Researcher: The target is an acetyltransferase from Streptomyces, or possibly one domain of it: MTAVVIDNQSESRFELHEDEKLAGFAEYHAFKDEIAFLHTEIGKQFGGRGLAGRLIGTALDTARERHLKVLPYCPFVRGYITKHPEYTDLVPQDDRARFGL

The starting design is a 73-residue minibinder: GGGGGEDEESEEMYRHLLDRFLPYFIKNNRRRILSVEDPEELRELFIQFLEKNGMYERAARKLAKVLMRRLAQ

Folding the sequences together gives this model.
Amino acid sequence: MTAVVIDNQSESRFELHEDEKLAGFAEYHAFKDEIAFLHTEIGKQFGGRGLAGRLIGTALDTARERHLKVLPYCPFVRGYITKHPEYTDLVPQDDRARFGL
Amino acid sequence: GGGGGEDEESEEMYRHLLDRFLPYFIKNNRRRILSVEDPEELRELFIQFLEKNGMYERAARKLAKVLMRRLAQ
Repeated sequence: MTAVVIDNQSESRFELHEDEKLAGFAEYHAFKDEIAFLHTEIGKQFGGRGLAGRLIGTALDTARERHLKVLPYCPFVRGYITKHPEYTDLVPQDDRARFGL
Repeated sequence: GGGGGEDEESEEMYRHLLDRFLPYFIKNNRRRILSVEDPEELRELFIQFLEKNGMYERAARKLAKVLMRRLAQ
């Protein structure tokens, strides 16, 4: 029916659910005013449907709403920011070169 | 399989993350750290500090494992 992104705090990950099934997740470690995105998985059967972008876009929008700086250790999150450079300002300026941004 | 490539990237990432957060722990807990003799007490102090500063328990325990491995070397 619909895709929903939730923040599963006990597992420290944003989760994408499609029709109540876990389709993917973005794992994070938050500390002070920062959130580090470490690892992203999307189930193979959900790939190519824009669902990964929905997961990451929602996670980044949530970080902005919470006034968190983003540390994109996850290559998928870095790639998403490259394609959507409006999120670059979430990454601390001193860290952008390390992440290729 | 071997699994070495994935483990190495995760290990480097966690090492970098530890290096980023550890100075805050040291700066804010200097006296407690200097008086601790039991490695398990140090681990718990680090976990508590991480949780107090916004890290959820599962993530804090993962990062604390990285610290303990570093100290065991």

How does it sit?

Modeller: All structures and effects on binding here are model predictions, with no assay behind them. The binder lies across the target's strands. From its first helix, Met13, Tyr14 and Leu17 cover a patch formed by target His29, Leu38 and Tyr73, while Arg20 pairs with target Glu34 and Asp95. Binder Phe21, Tyr24, Phe49, Leu50, Asn53 and Met55 surround target Phe31. From the third helix, Arg58 and Lys62 reach target Glu11 and Glu27.

Researcher: What does R58W+A59T do to the binder?

Modeller: It is predicted to be severely damaging, leaving no reliable pose. Tryptophan cannot keep Arg58's salt bridge to target Glu11, and branched threonine may crowd target His29, where Ala59 rested. Either could be responsible.

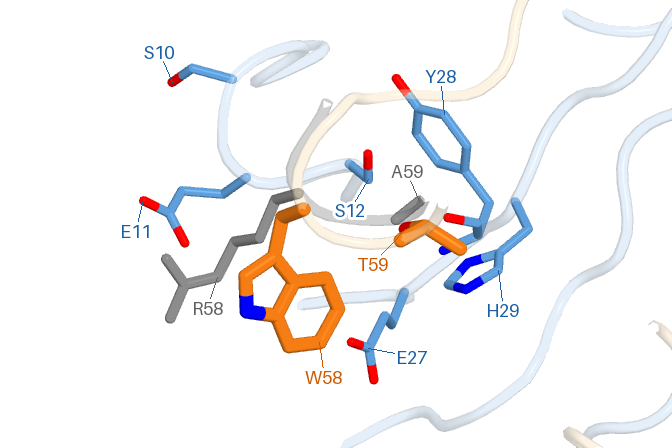
R58W+A59T overlaid on the earlier pose near target Glu11 and His29, with old side chains gray, new ones orange and target residues blue. These views use one predicted model apiece and draw its polar contacts as dashes; only those that persist from model to model count as bonds in the text.

Researcher: And L17Y, in the first helix?

Modeller: That is predicted to be damaging. Leu17 touched target His29 and Tyr73; tyrosine keeps both, hydrogen-bonds to His29 and reaches target Ala36 and Leu38. However, binder Met13 leaves Leu38, and binder His16 loses its hydrogen bond to Tyr73. The larger ring may gain contacts at its neighbours' expense.

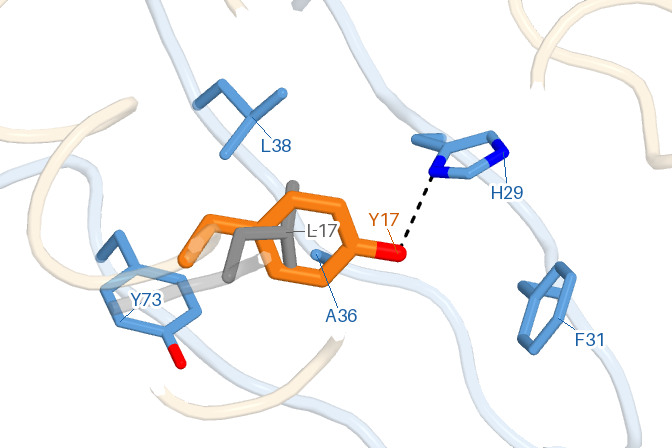
L17Y beside target His29, Ala36, Leu38 and Tyr73.

Researcher: What about Y14F?

Modeller: The substitution is predicted to be highly damaging, and the binder's placement becomes uncertain. Tyr14 lay against target Leu38, which phenylalanine should also manage. The missing hydroxyl seems important, though the starting contacts don't show why.

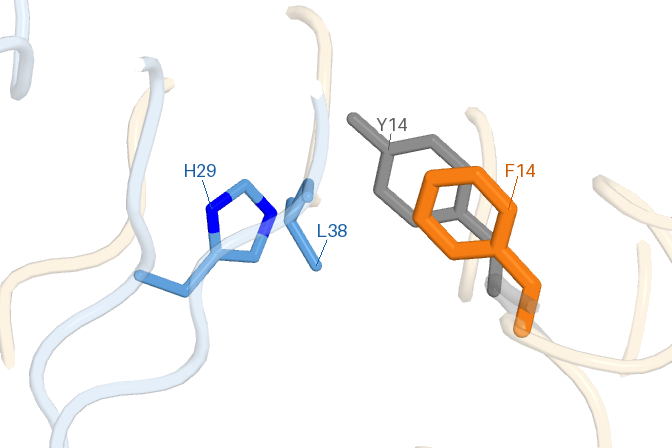
Y14F near target His29 and Leu38.

Researcher: Suppose the two are combined as Y14F+L50Q?

Modeller: The pair is predicted to be damaging, though less so than Y14F alone. The binder shifts, and Phe14 has no lasting contact. In the second helix, Leu50 covered target Phe31, whereas polar Gln50 only grazes target His29. Binder Phe49 also leaves Phe31, so the hydrophobic cluster appears to loosen.

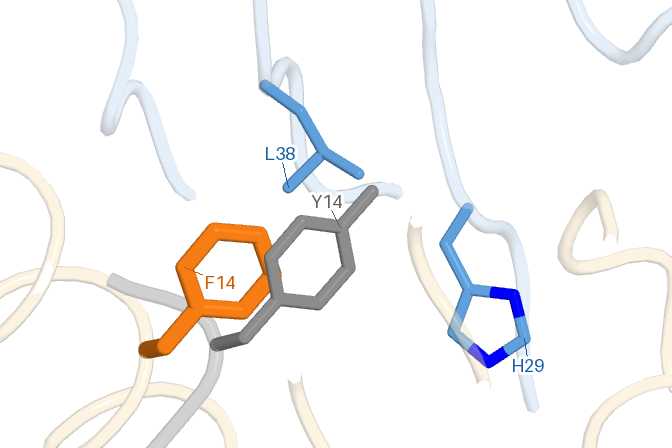
The Y14F part of this step, near target His29 and Leu38.

Researcher: How does Y24R+N28Q fare?

Modeller: This step is predicted to be damaging. Tyr24 lay against target Phe31 and Lys32. Arginine keeps Phe31 and pairs with target Glu34, but gives up Lys32, which binder Gln28 only brushes. Binder Leu17 also leaves target His29. The added salt bridge does not carry the pair.

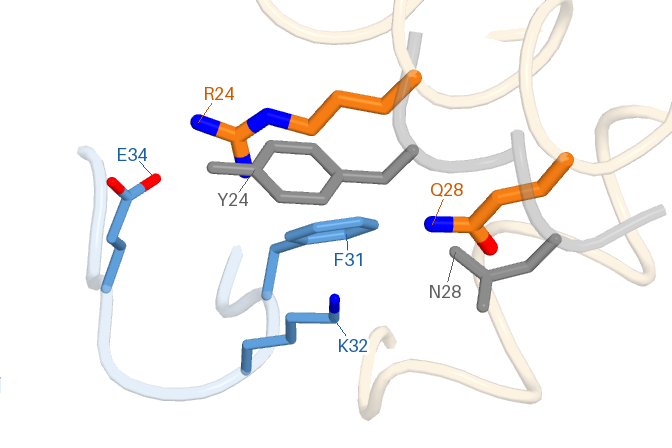
Y24R+N28Q beside target Phe31, Lys32 and Glu34.

Researcher: What happens with A59K, in the third helix?

Modeller: It is predicted to be damaging, with some doubt. Lysine still touches target His29 and gains a salt bridge to target Glu27, but Ala59's backbone hydrogen bond to His29 disappears, as does binder Leu17's contact there. A small residue may allow a closer fit.

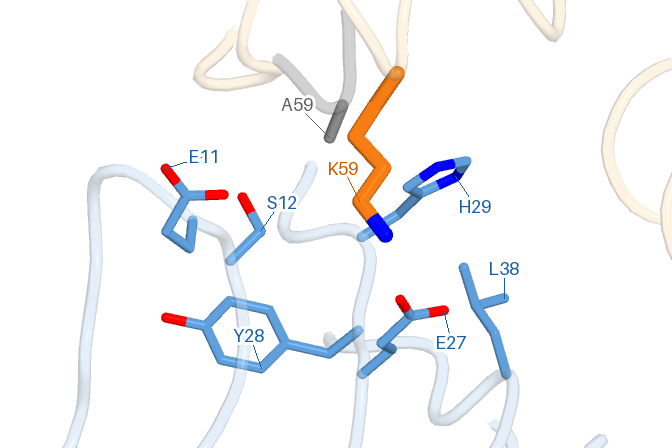
A59K near target Glu27 and His29.

Researcher: And M55Q, in the loop before that helix?

Modeller: No dependable pose emerges, and it is predicted to be severely damaging. Met55 lay along target His29, Ala30 and Phe31, making a backbone hydrogen bond with Ala30. Glutamine has similar length, but its polar amide probably suits this aromatic surface poorly.

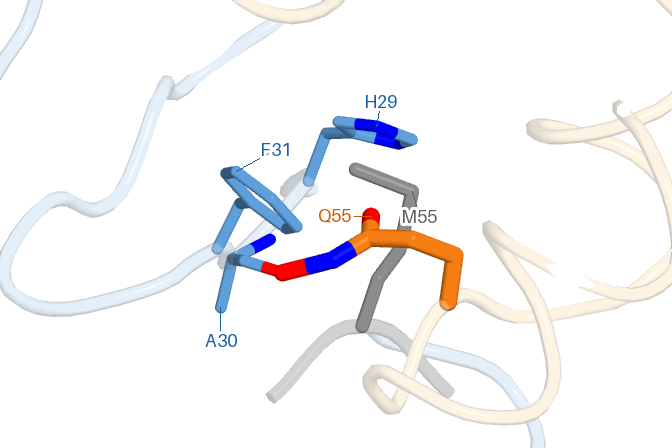
M55Q beside target His29, Ala30 and Phe31.

Researcher: What comes of R20M+Y24F?

Modeller: Together they are predicted to be very damaging, with no settled placement. Methionine cannot reproduce Arg20's salt bridges to target Glu34 and Asp95, while Phe24 drops a hydroxyl beside target Phe31 and Lys32. I suspect the lost charge, but neither substitution appears alone.

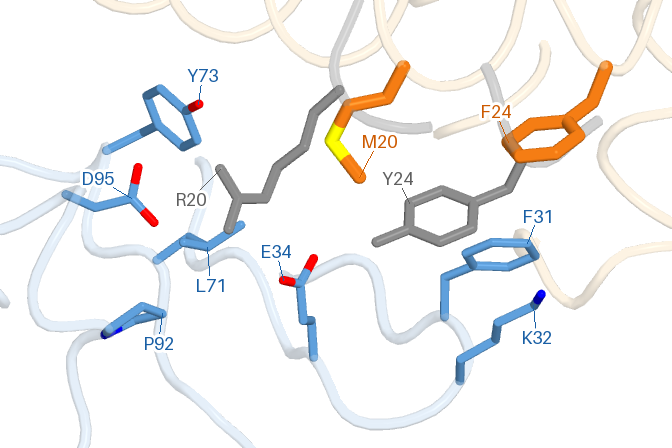
R20M+Y24F near target Phe31, Lys32, Glu34 and Asp95.

Researcher: What about N53K, in the second helix?

Modeller: This is predicted to be heavily damaging, and the model cannot place the binder confidently. Asn53 touched target Phe31 and Lys32, bonding backbone to backbone with the latter. A longer, positive side chain could repel Lys32 and disturb that pairing.

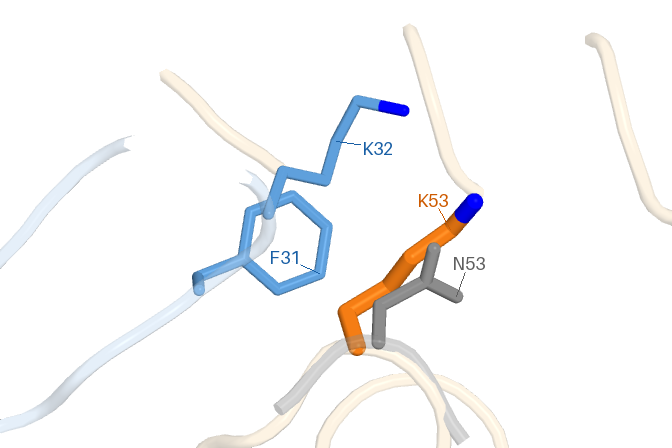
N53K overlaid on the earlier pose, beside target Phe31 and Lys32.

Researcher: And N28E?

Modeller: It is predicted to be advantageous and becomes the running best, replacing the starting design. Binder Asn28 had no consistent partner, whereas glutamate forms a salt bridge with target Lys32. Binder Asn53 adds a hydrogen bond to that lysine, and binder Leu17 reaches target Leu38. The opposite charge plausibly secures this edge of the interface.

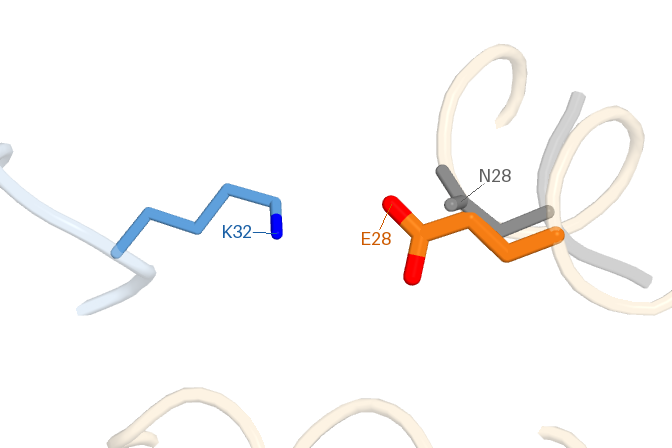
N28E beside target Lys32.

Researcher: On that background, what does L17N+R20Y do?

Modeller: The combination is predicted to be severely damaging and yields no trustworthy pose. Asparagine puts a short polar group where Leu17 covered target His29, Leu38 and Tyr73. Tyrosine removes the charge that paired with target Glu34 and Asp95. Their contributions cannot be separated.

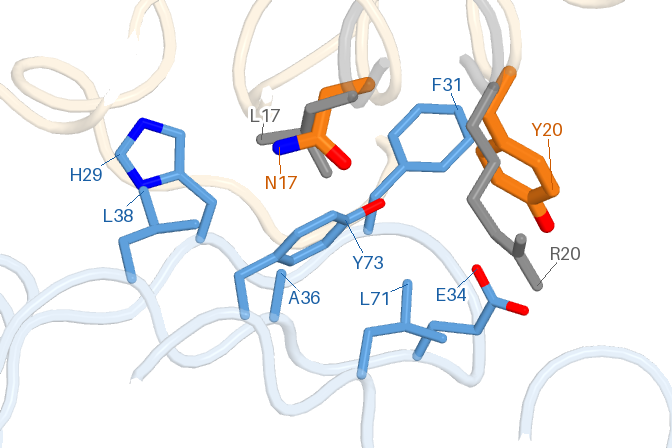
L17N+R20Y overlaid on the earlier pose, near target His29, Glu34, Leu38 and Tyr73.

Researcher: How about M13R?

Modeller: This substitution is predicted to be advantageous, so it joins N28E in the running best. Met13 touched target Leu38 and Tyr73; arginine lies along Leu38 and target His39. Binder Tyr14 gains a hydrogen bond to target Glu27, and binder Phe21 reaches target Leu71. These gains apparently outweigh binder His16's lost hydrogen bonds and binder Arg20's approach to the similarly charged target Arg98.

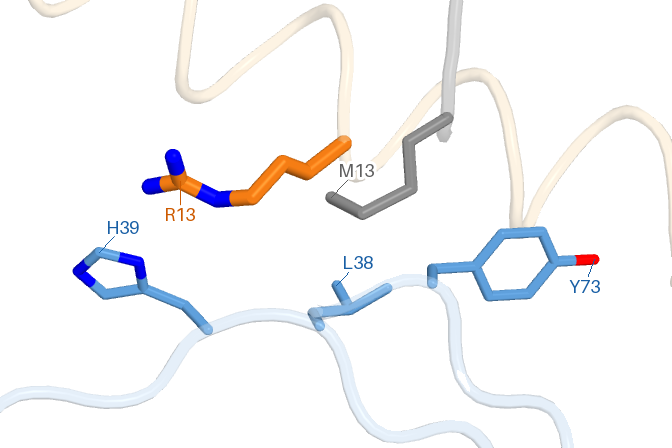
M13R near target Leu38, His39 and Tyr73.

Researcher: What does R30P change?

Modeller: It is predicted to be tolerated, making essentially no difference, and the running best stays. Neither arginine nor proline at this first-helix position holds any target contact. Proline can disrupt helices, but no penalty shows here.

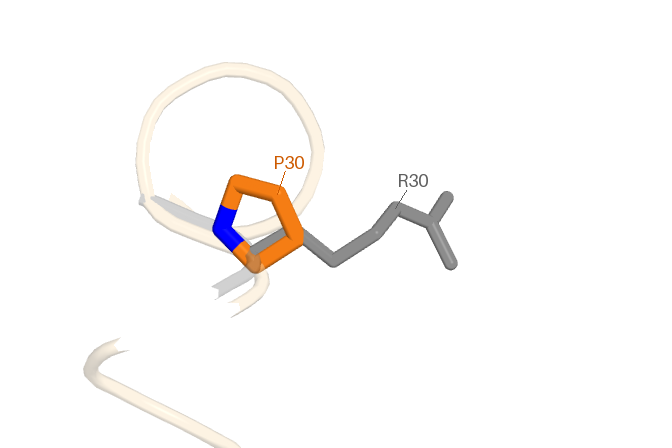
R30P, with no target residue close enough to draw.

Researcher: And E37R+Y56S, both in loops?

Modeller: The pair is predicted to be advantageous, and both enter the running best. Binder position 37 has no steady target contact before or after. Tyr56 rested on target Gln9, while serine only skims target Ser12, and binder Met55 regains contact with target Phe31. A smaller residue may let the loop settle, but the charge reversal could also contribute.

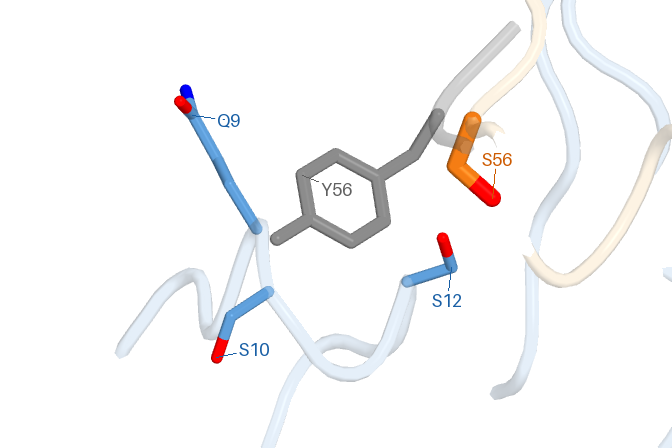
The Y56S part of this step, near target Gln9, Ser10 and Ser12.

Researcher: What about R13L?

Modeller: That is predicted to be damaging. Leucine keeps target Leu38 but loses target His39. Methionine also missed His39, so arginine's longer reach may explain its advantage over both.

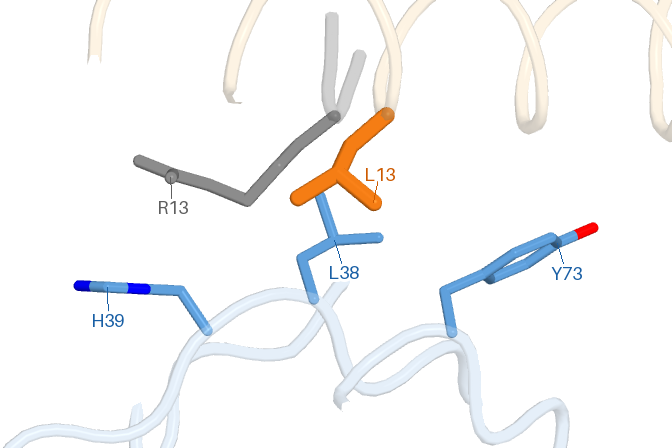
R13L near target Leu38, His39 and Tyr73.

Researcher: How does E28Q turn out?

Modeller: It is predicted to be strongly damaging. Glutamine has nearly glutamate's shape but no charge, and the salt bridge to target Lys32 fades to a glancing contact. Binder Met55 also loses its backbone bond to target Ala30. Together with N28E, this suggests the negative charge itself matters.

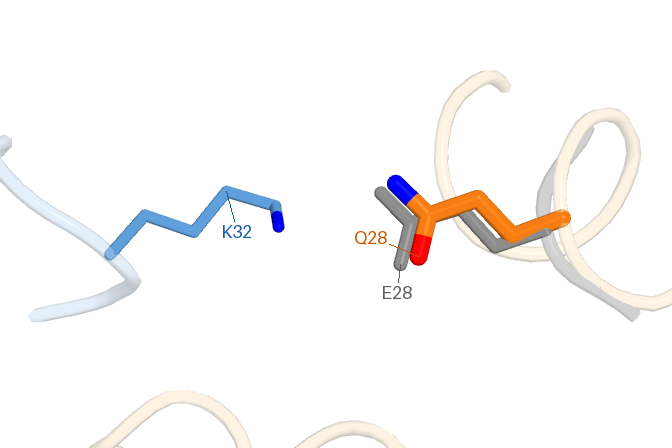
E28Q beside target Lys32.

Researcher: And R58K?

Modeller: The exchange is predicted to be tolerated, with no real gain, so the running best keeps arginine. Lysine preserves the salt bridge to target Glu11, suggesting that either positive side chain serves.

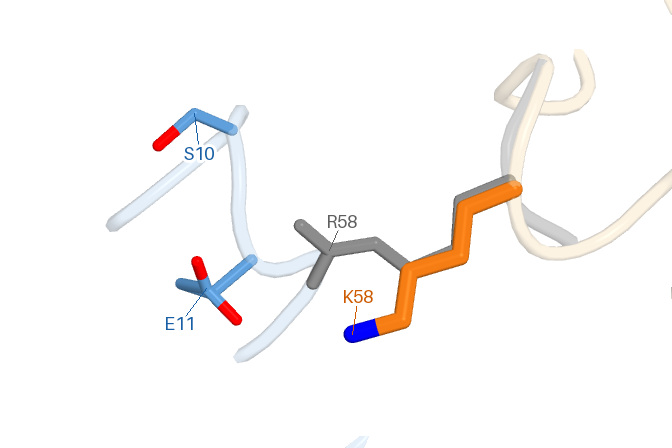
R58K near target Ser10 and Glu11.

Researcher: Which design is best overall?

Modeller: The one carrying M13R+N28E+E37R+Y56S: GGGGGEDEESEERYRHLLDRFLPYFIKENRRRILSVRDPEELRELFIQFLEKNGMSERAARKLAKVLMRRLAQ

It is predicted to be far better than the start, with a confidently modelled interface.

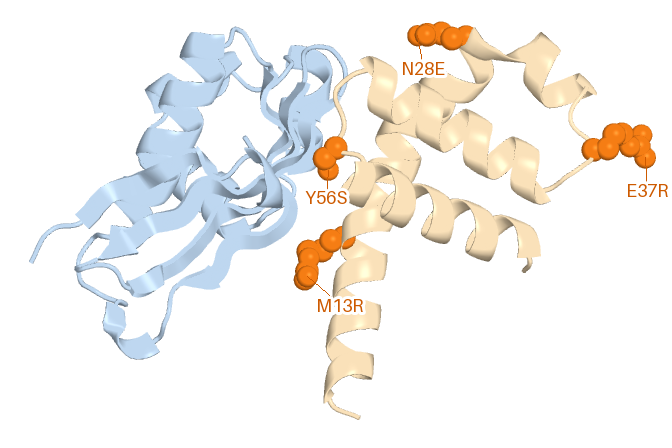
The final complex, with the target pale blue, the binder pale orange and side chains that differ from the start as orange spheres.

Researcher: What does this target want from a binder?

Modeller: The predictions favor a hydrophobic centre edged with matched charges. Binder Phe21, Tyr24, Phe49, Leu50 and Met55 enclose target Phe31, while Asn53 and Met55 make backbone bonds to target Lys32 and Ala30. Around target His29 and Leu38, they favor leucine at binder position 17, probably a small residue at 59, and tyrosine at 14, which now hydrogen-bonds to target Glu27 and His29. Binder Arg13 extends that patch to target His39.

For charges, they favor glutamate at binder position 28 facing target Lys32, and arginine or lysine at 58 facing target Glu11. Binder Arg20 seems worth keeping for target Glu34 and Asp95, although it only changed alongside other residues. Arg37 and Ser56 are supported only as a pair.

The predictions argue against a polar amide at binder position 55, lysine at 53, a bulky ring at 17, and removing either Tyr14's hydroxyl or Glu28's charge. They also caution against adding a salt bridge or hydrogen bond that costs neighbouring residues their contacts.